The starting design is a nanobody that lies across a patch of strands and neighbouring loops on collagen X alpha 1, leading with CDR1 and CDR2.

Target: MVLMGNLAQLVPQVLLDLLVPGVYYFSYSIHVNGAHALVALYKNDHPVMFTYDEYNKGFVDQMSGSAVLLLDEHDTVYVQIPDDEANGVFAAENVHCSFSGFLIAST

Starting nanobody: QVQLQESGGGLVQPGGSLRLSCAASGSTSRIVLMGWYRQPPGKQREWVATILRSGKAFYADSVKGRFAISRDNAKNTVYLQMNDLKPEDTAVYYCNALAGSEYSWGQGTQVTVSS

Predicted structure:
Amino acid sequence: MVLMGNLAQLVPQVLLDLLVPGVYYFSYSIHVNGAHALVALYKNDHPVMFTYDEYNKGFVDQMSGSAVLLLDEHDTVYVQIPDDEANGVFAAENVHCSFSGFLIAST
Amino acid sequence: QVQLQESGGGLVQPGGSLRLSCAASGSTSRIVLMGWYRQPPGKQREWVATILRSGKAFYADSVKGRFAISRDNAKNTVYLQMNDLKPEDTAVYYCNALAGSEYSWGQGTQVTVSS
Repeated sequence: MVLMGNLAQLVPQVLLDLLVPGVYYFSYSIHVNGAHALVALYKNDHPVMFTYDEYNKGFVDQMSGSAVLLLDEHDTVYVQIPDDEANGVFAAENVHCSFSGFLIAST
Repeated sequence: QVQLQESGGGLVQPGGSLRLSCAASGSTSRIVLMGWYRQPPGKQREWVATILRSGKAFYADSVKGRFAISRDNAKNTVYLQMNDLKPEDTAVYYCNALAGSEYSWGQGTQVTVSS
């Protein structure tokens, strides 16, 4: 999924349907401009991974995170900015953000 | 560079309480978040709780409702209040901090819950 504008929450397409229990791969890529950026990958209501980049004036940075997660049928996975003070996620016409995931193996 | 020192571990009976402290020194102005992890005997290190600079907190399911993480920004210290302790909470507890783009870890403090 490619996101333009401010990031509040990203949910990969796989979470909109019945979730097969199994091992999943997730990856996100974001750009940073205008403020520091703290982004977390969540499983349900708690973060499983944080990524952080310090904003340098005059630069647009990129950061990525990925994880392999064991999920049950009702689990949710999403990417979210946990702290408004570090909300420098940036997107523009030619500067994109993405969040993808897929099942590696069912359990 | 950030240096972390845990304290407050010890021996406690089931149902008891302990309060852990993690004092940070060095480049503390760059700390974005701090957290607690634990390593039970013979097991891998597992996440317990995280607190952001803003005070927002997150907890592992196994400790939610029993543990509370808090932060004293003036002292650069994070606390873990552990209530209703169970034998399963026995572990070495580690503090960590994300500063800039790097994690730092403390040396650990032993918590033993035994009757």

Numbering is sequential along each chain, rather than by an antibody scheme. All structures and outcomes here come from computation, not experiment.

The binder's L33, T50, L52 and F58 gather around the target's F50, and its V32 rests on the target's Y52. At the edges, binder R30 and K64 form salt bridges with target E54 and D45. This design is our initial baseline.

Following L33V, L52I and F58Y, the target is predicted to be bound far better, and this variant becomes the baseline. The hydroxyl of binder Y58 adds a hydrogen bond to target Y42, while the ring stays on target P47. Binder V33 still touches target L38 and F50, and I52 settles for target F50 and P82. The hydrogen bond is an attractive explanation, though the replacements came together.

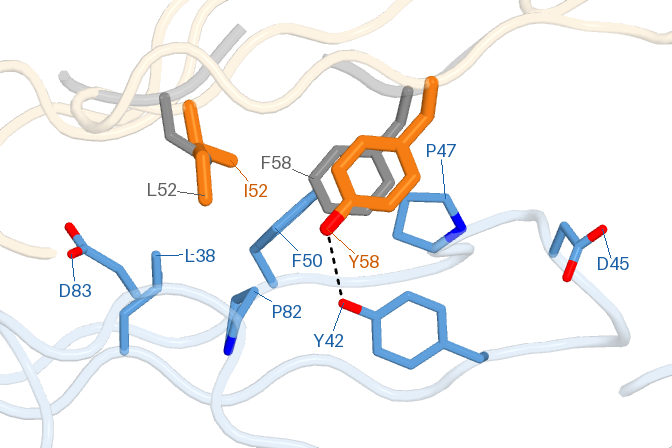
F58Y and L52I among target L38, Y42, P47, F50 and P82, with old side chains gray, new ones orange and target residues blue. Dashes in these pictures mark polar contacts in a single prediction; only those that persist from model to model count as bonds in the text.

I'd call V32A, S54N and G100K a predicted winner for binding, and the set carries forward. The amide-bearing N54 hydrogen-bonds to the backbone of target P82 and leans on target D83, which serine only grazed. Binder A32 keeps its contact with target Y52, while K100, in CDR3, hardly engages. Binder I52 now reaches target L38, although R30 trades its salt bridge for contact with target H36.

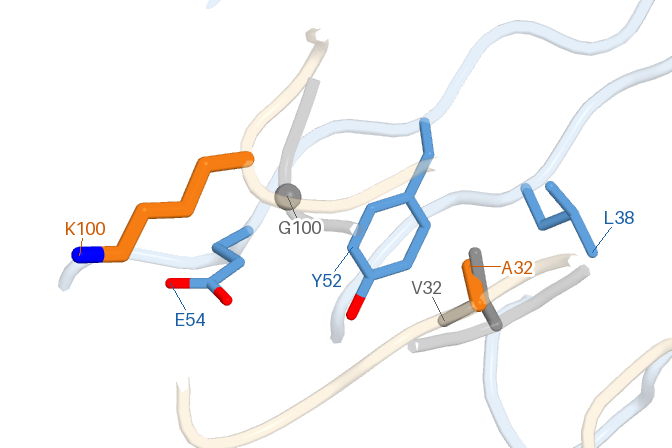
V32A and G100K near target L38, Y52 and E54.

Under R30D, Y58R and Y59F, the computed affinity moves sharply downward, so the baseline stands. Binder R58 gains a salt bridge to target D45 but gives up the hydrogen bond to target Y42. Binder D30 bonds to target Y52, yet brings negative charge close to target E54, probably an unfavorable pairing. Binder F59 makes no lasting contact, and N54 loses its hold.

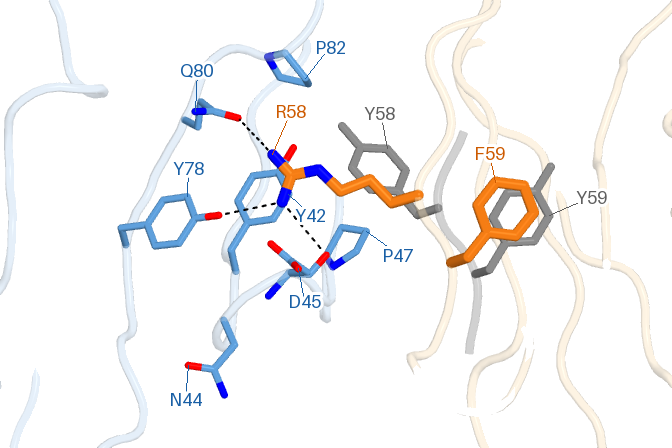
Y58R and Y59F beside target Y42, D45 and P47.

With V33G and L98F, the binder likely ranks below the baseline. Glycine leaves binder position 33 with no side chain to lay against target L38 and F50. In CDR3, leucine spanned target F50, T51 and Y52, whereas the stiffer phenylalanine meets only F50. I suspect the thinner hydrophobic cover is the cost.

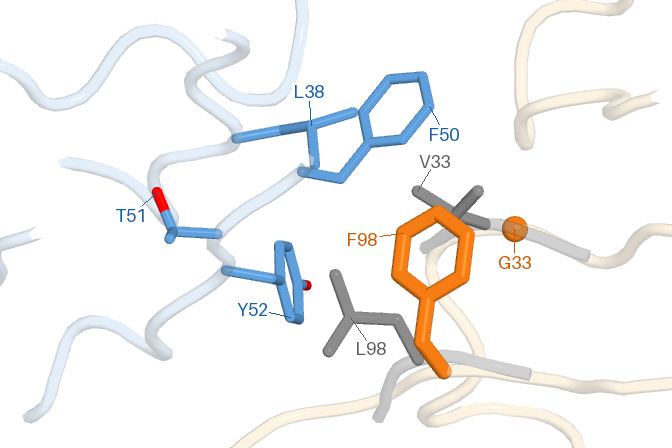
L98F and V33G facing target L38, F50, T51 and Y52.

Our model estimates that A32P, N54R and L98Q diminish binding, and they are dropped. Binder P32 still sits on target Y52, and Q98 gains a hydrogen bond to the backbone of target F50. Binder R54 finds a salt bridge with target D84 but forfeits the bond to target P82. That loss, or proline's constraint on CDR1, may outweigh the gains.

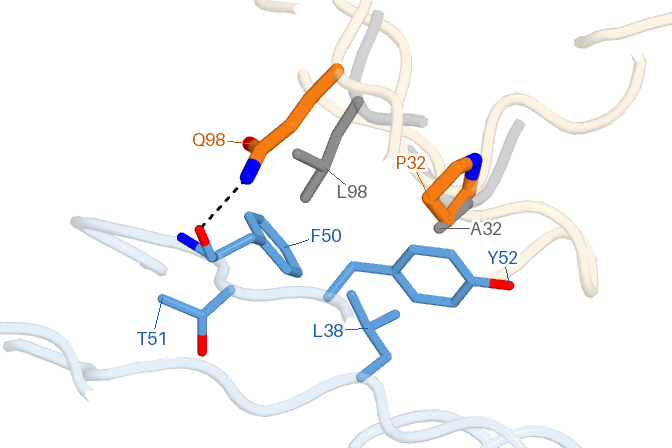
L98Q and A32P near target L38, F50, T51 and Y52.

Following V33L, T50K and S101D, the target should be bound far worse than by the baseline. Binder L33 misses target L38 here, and K50 puts a charge beside the nonpolar ring of target F50. Binder D101 loses serine's hydrogen bond to the backbone of target Y52. Framework W47 also leaves target P47, suggesting a wider disturbance.

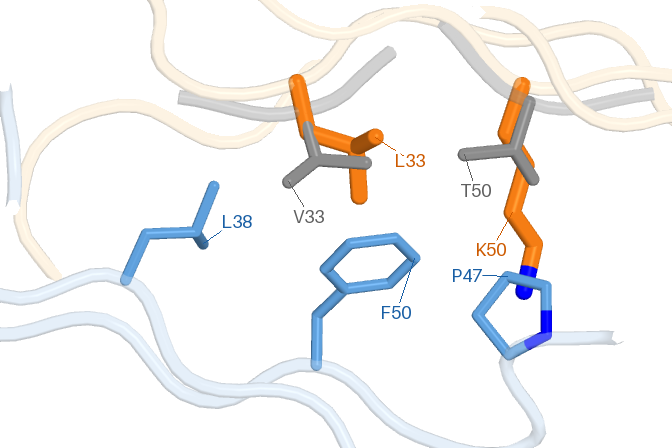
V33L and T50K beside target L38, P47 and F50.

I'd call Y58N, S101T and Y103F a predicted loser for binding. Binder N58 bonds to the backbone of target D45, but without the ring and hydroxyl it no longer reaches target Y42. Binder T101 drops the bond to target Y52, and F103 loses an already faint contact. New polar contacts elsewhere apparently do not compensate.

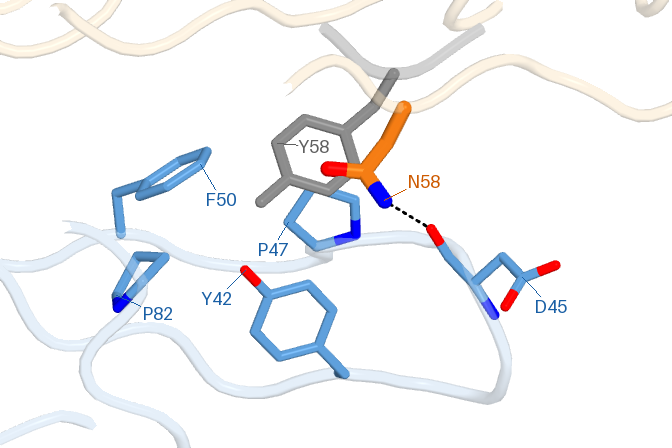
Y58N near target Y42, D45 and P47.

Under I52L, N54S and Y58F, the modelled affinity moves downward, leaving the baseline unchanged. These replacements restore starting residues in CDR2. Binder F58 loses target Y42, S54 loses the bond to target P82, and L52 exchanges target L38 for D83. This supports the baseline's trio without singling out a member.

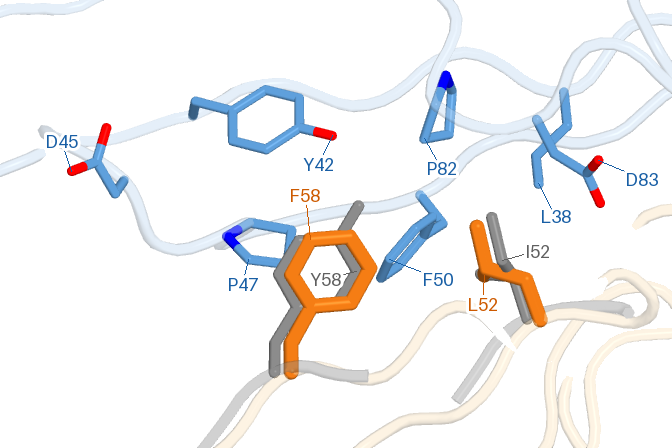
I52L and Y58F among target L38, Y42, P47, F50 and P82.

With T50Q and L98Q, the binder likely ranks above the baseline, and takes its place. Both glutamines lie against target F50, and Q98 gives up leucine's broader packing for a hydrogen bond to that residue's backbone. An uncharged amide suits the exposed edge of a strand. Binder K100 now forms a salt bridge with target D53, although V33 leaves target L38 and S101 loses its bond. L98Q appeared earlier in a losing set, so its companions evidently matter.

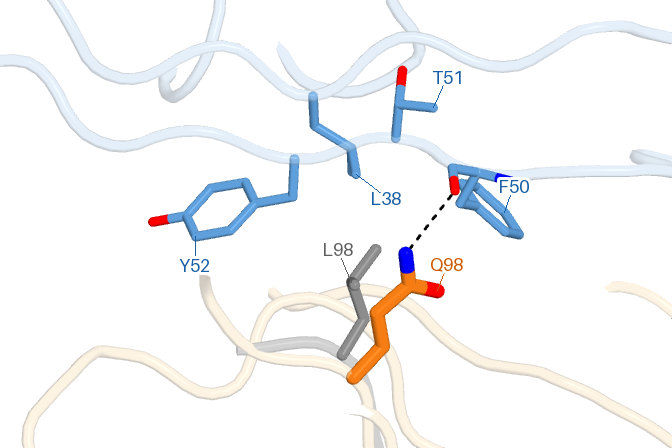
L98Q beside target F50, T51 and Y52.

Our model estimates that I52P, N54T and Y58H greatly diminish binding. It cannot place this variant reliably, so there are no new contacts to read. The replacements alter the binder's isoleucine on target L38, F50 and P82, its asparagine bonded to P82 and its tyrosine bonded to target Y42. Proline might also distort CDR2.

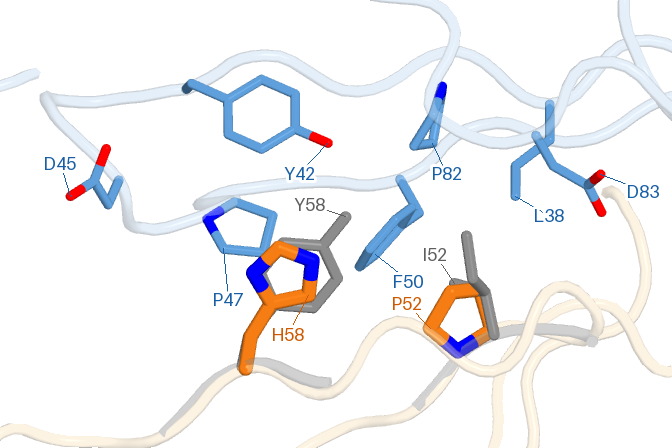
Y58H and I52P, laid onto the earlier design's pose, near target L38, Y42, F50 and P82.

Following A32R, N54H and K56I, the target is expected to be bound far worse, again without a trustworthy pose. In the baseline, binder N54 and K56 both hydrogen-bond to the backbone of target P82, which isoleucine's side chain cannot do. Arginine may also be too bulky where alanine met target Y52.

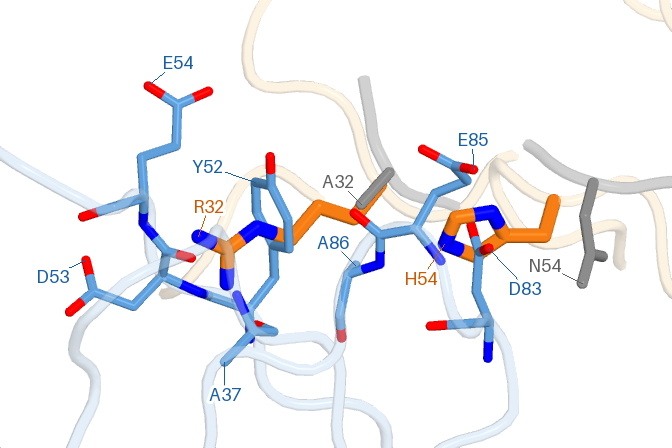
A32R and N54H, laid onto the earlier design's pose, near target Y52, E54 and D83.

I'd call A32V, N54S and A57I a heavy loser for predicted binding. Binder S54 touches target D83 but lacks the bond to target P82, and position 57 stays out of contact. Binder V32 still meets target Y52, while R30 loses target H36 and E54, and I52 loses target L38. Perhaps the extra bulk nudges the loops, though the contacts hardly account for so large a fall.

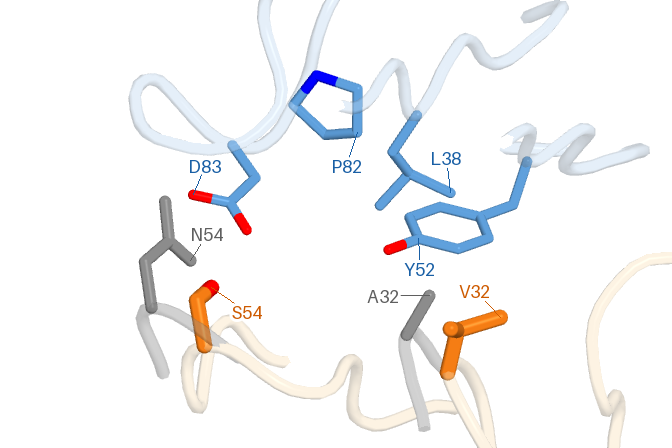
N54S and A32V near target Y52, P82 and D83.

Under R30S and N54D, the computed affinity moves far downward, and the pose becomes uncertain. Aspartate has nearly asparagine's shape, but it lacks the side-chain hydrogen-bond donor and would bring negative charge toward target D83 and D84. Serine also removes the long binder side chain that rested on target H36.

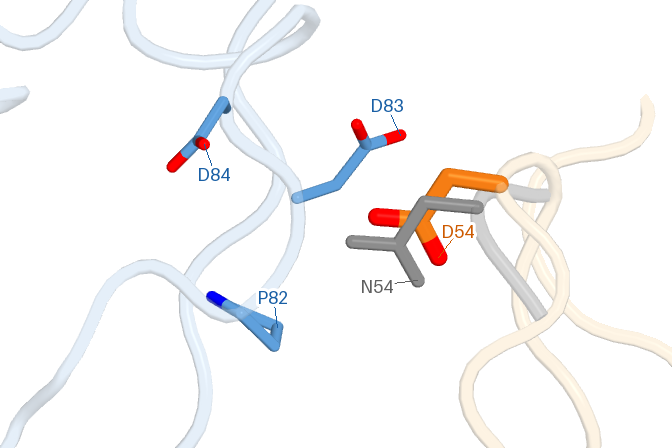
N54D beside target P82, D83 and D84.

With S29Y and V33A, the binder likely ranks far below the baseline, with no dependable placement. Binder S29 only brushed target E54, so tyrosine adds bulk at the rim, while alanine trims the side chain that touched target F50. I cannot tell which matters more.

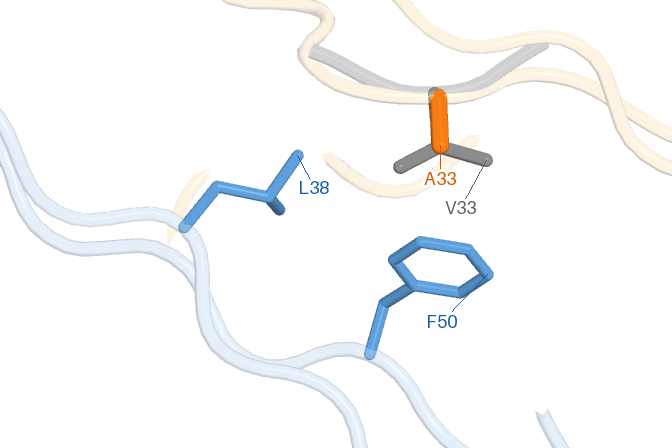
V33A opposite target L38 and F50.

Our model estimates that R30G, V33A and K100F greatly diminish binding, and it finds no convincing pose. Phenylalanine cannot reproduce binder K100's salt bridge with target D53. The set strips two positive charges from beside an acidic stretch of the target, a plausible cost, while again shortening binder position 33.

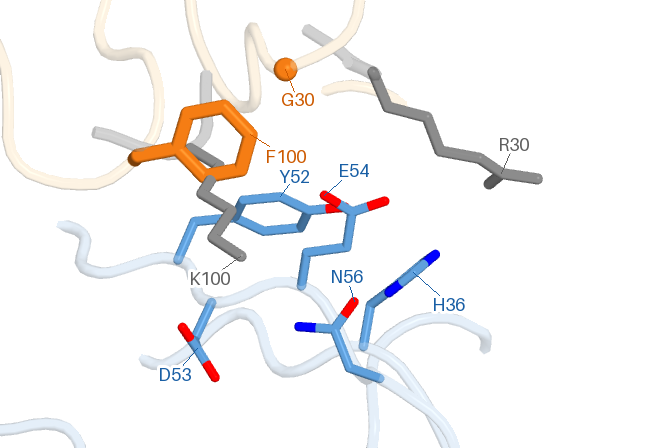
K100F and R30G near target H36, Y52, D53 and E54.

Following A32Y, I52N and N54K, the target should be bound far worse, and the placement is unresolved. Binder N52 would put a polar group where isoleucine covered target L38, F50 and P82. Tyrosine could crowd target Y52, and lysine may not reproduce asparagine's bond to target P82.

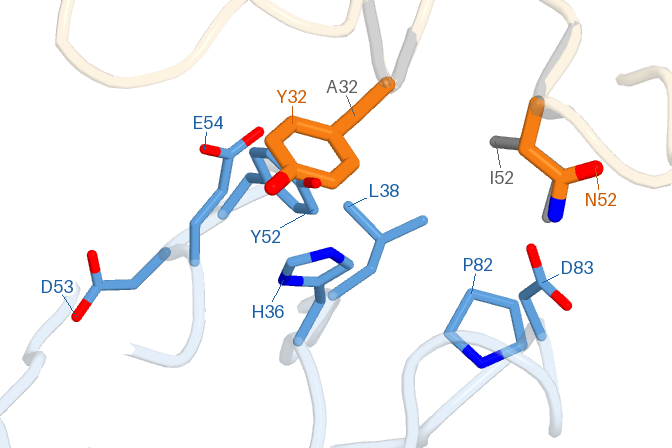
A32Y and I52N, laid onto the earlier design's pose, near target L38, Y52 and P82.

I'd call A32I, I52L and K100A a heavy loser for predicted binding. Binder A100 loses the salt bridge to target D53 and the packing on target Y52 and E54. Binder L52 misses target L38, and although I32 stays on target Y52, both R30 and Q50 lose their contacts. Even these modest changes of shape seem to loosen the fit when the lysine goes too.

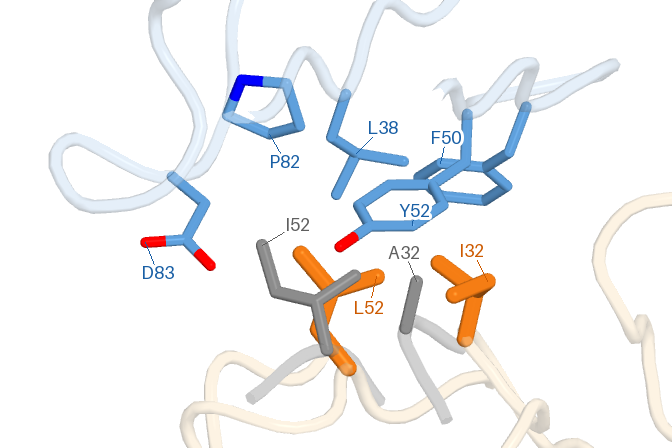
I52L and A32I among target L38, F50, Y52 and P82.

The best design is therefore the baseline set by T50Q and L98Q, which also carries V32A, L33V, L52I, S54N, F58Y and G100K. It is predicted to bind far better than the start, with a confidently modelled interface.

Final nanobody: QVQLQESGGGLVQPGGSLRLSCAASGSTSRIAVMGWYRQPPGKQREWVAQIIRNGKAYYADSVKGRFAISRDNAKNTVYLQMNDLKPEDTAVYYCNAQAKSEYSWGQGTQVTVSS

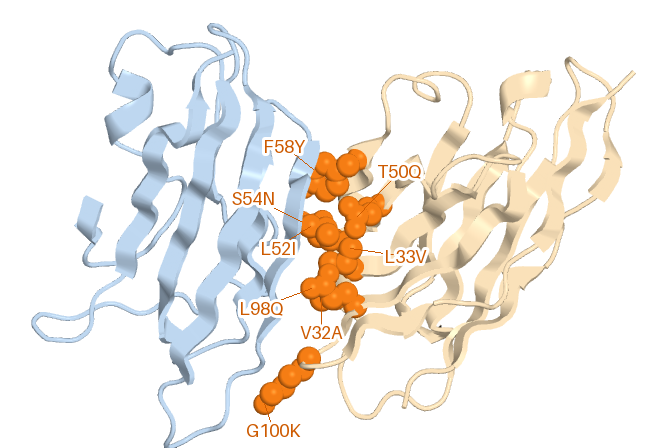
The whole final complex, with the target pale blue, the binder pale orange and side chains that differ from the start as orange spheres.

No replacement was tested alone, so the preferences are inferences. The predictions favor surrounding target F50 with uncharged side chains: valine at binder position 33, isoleucine at 52, and glutamines at 50 and 98, the latter bonding to the target's backbone. Around that center they favor tyrosine at binder 58 for target Y42 and P47, asparagine at 54 and lysine at 56 for the backbone of target P82, and a small alanine at 32 against target Y52. Binder R30 and K100 suit the acidic edge at target D53 and E54.

The predictions disfavor acidic side chains near the target's acidic loops, bulk at binder 32, anything smaller than valine at 33, and giving up N54 or Y58, even in exchange for a new salt bridge.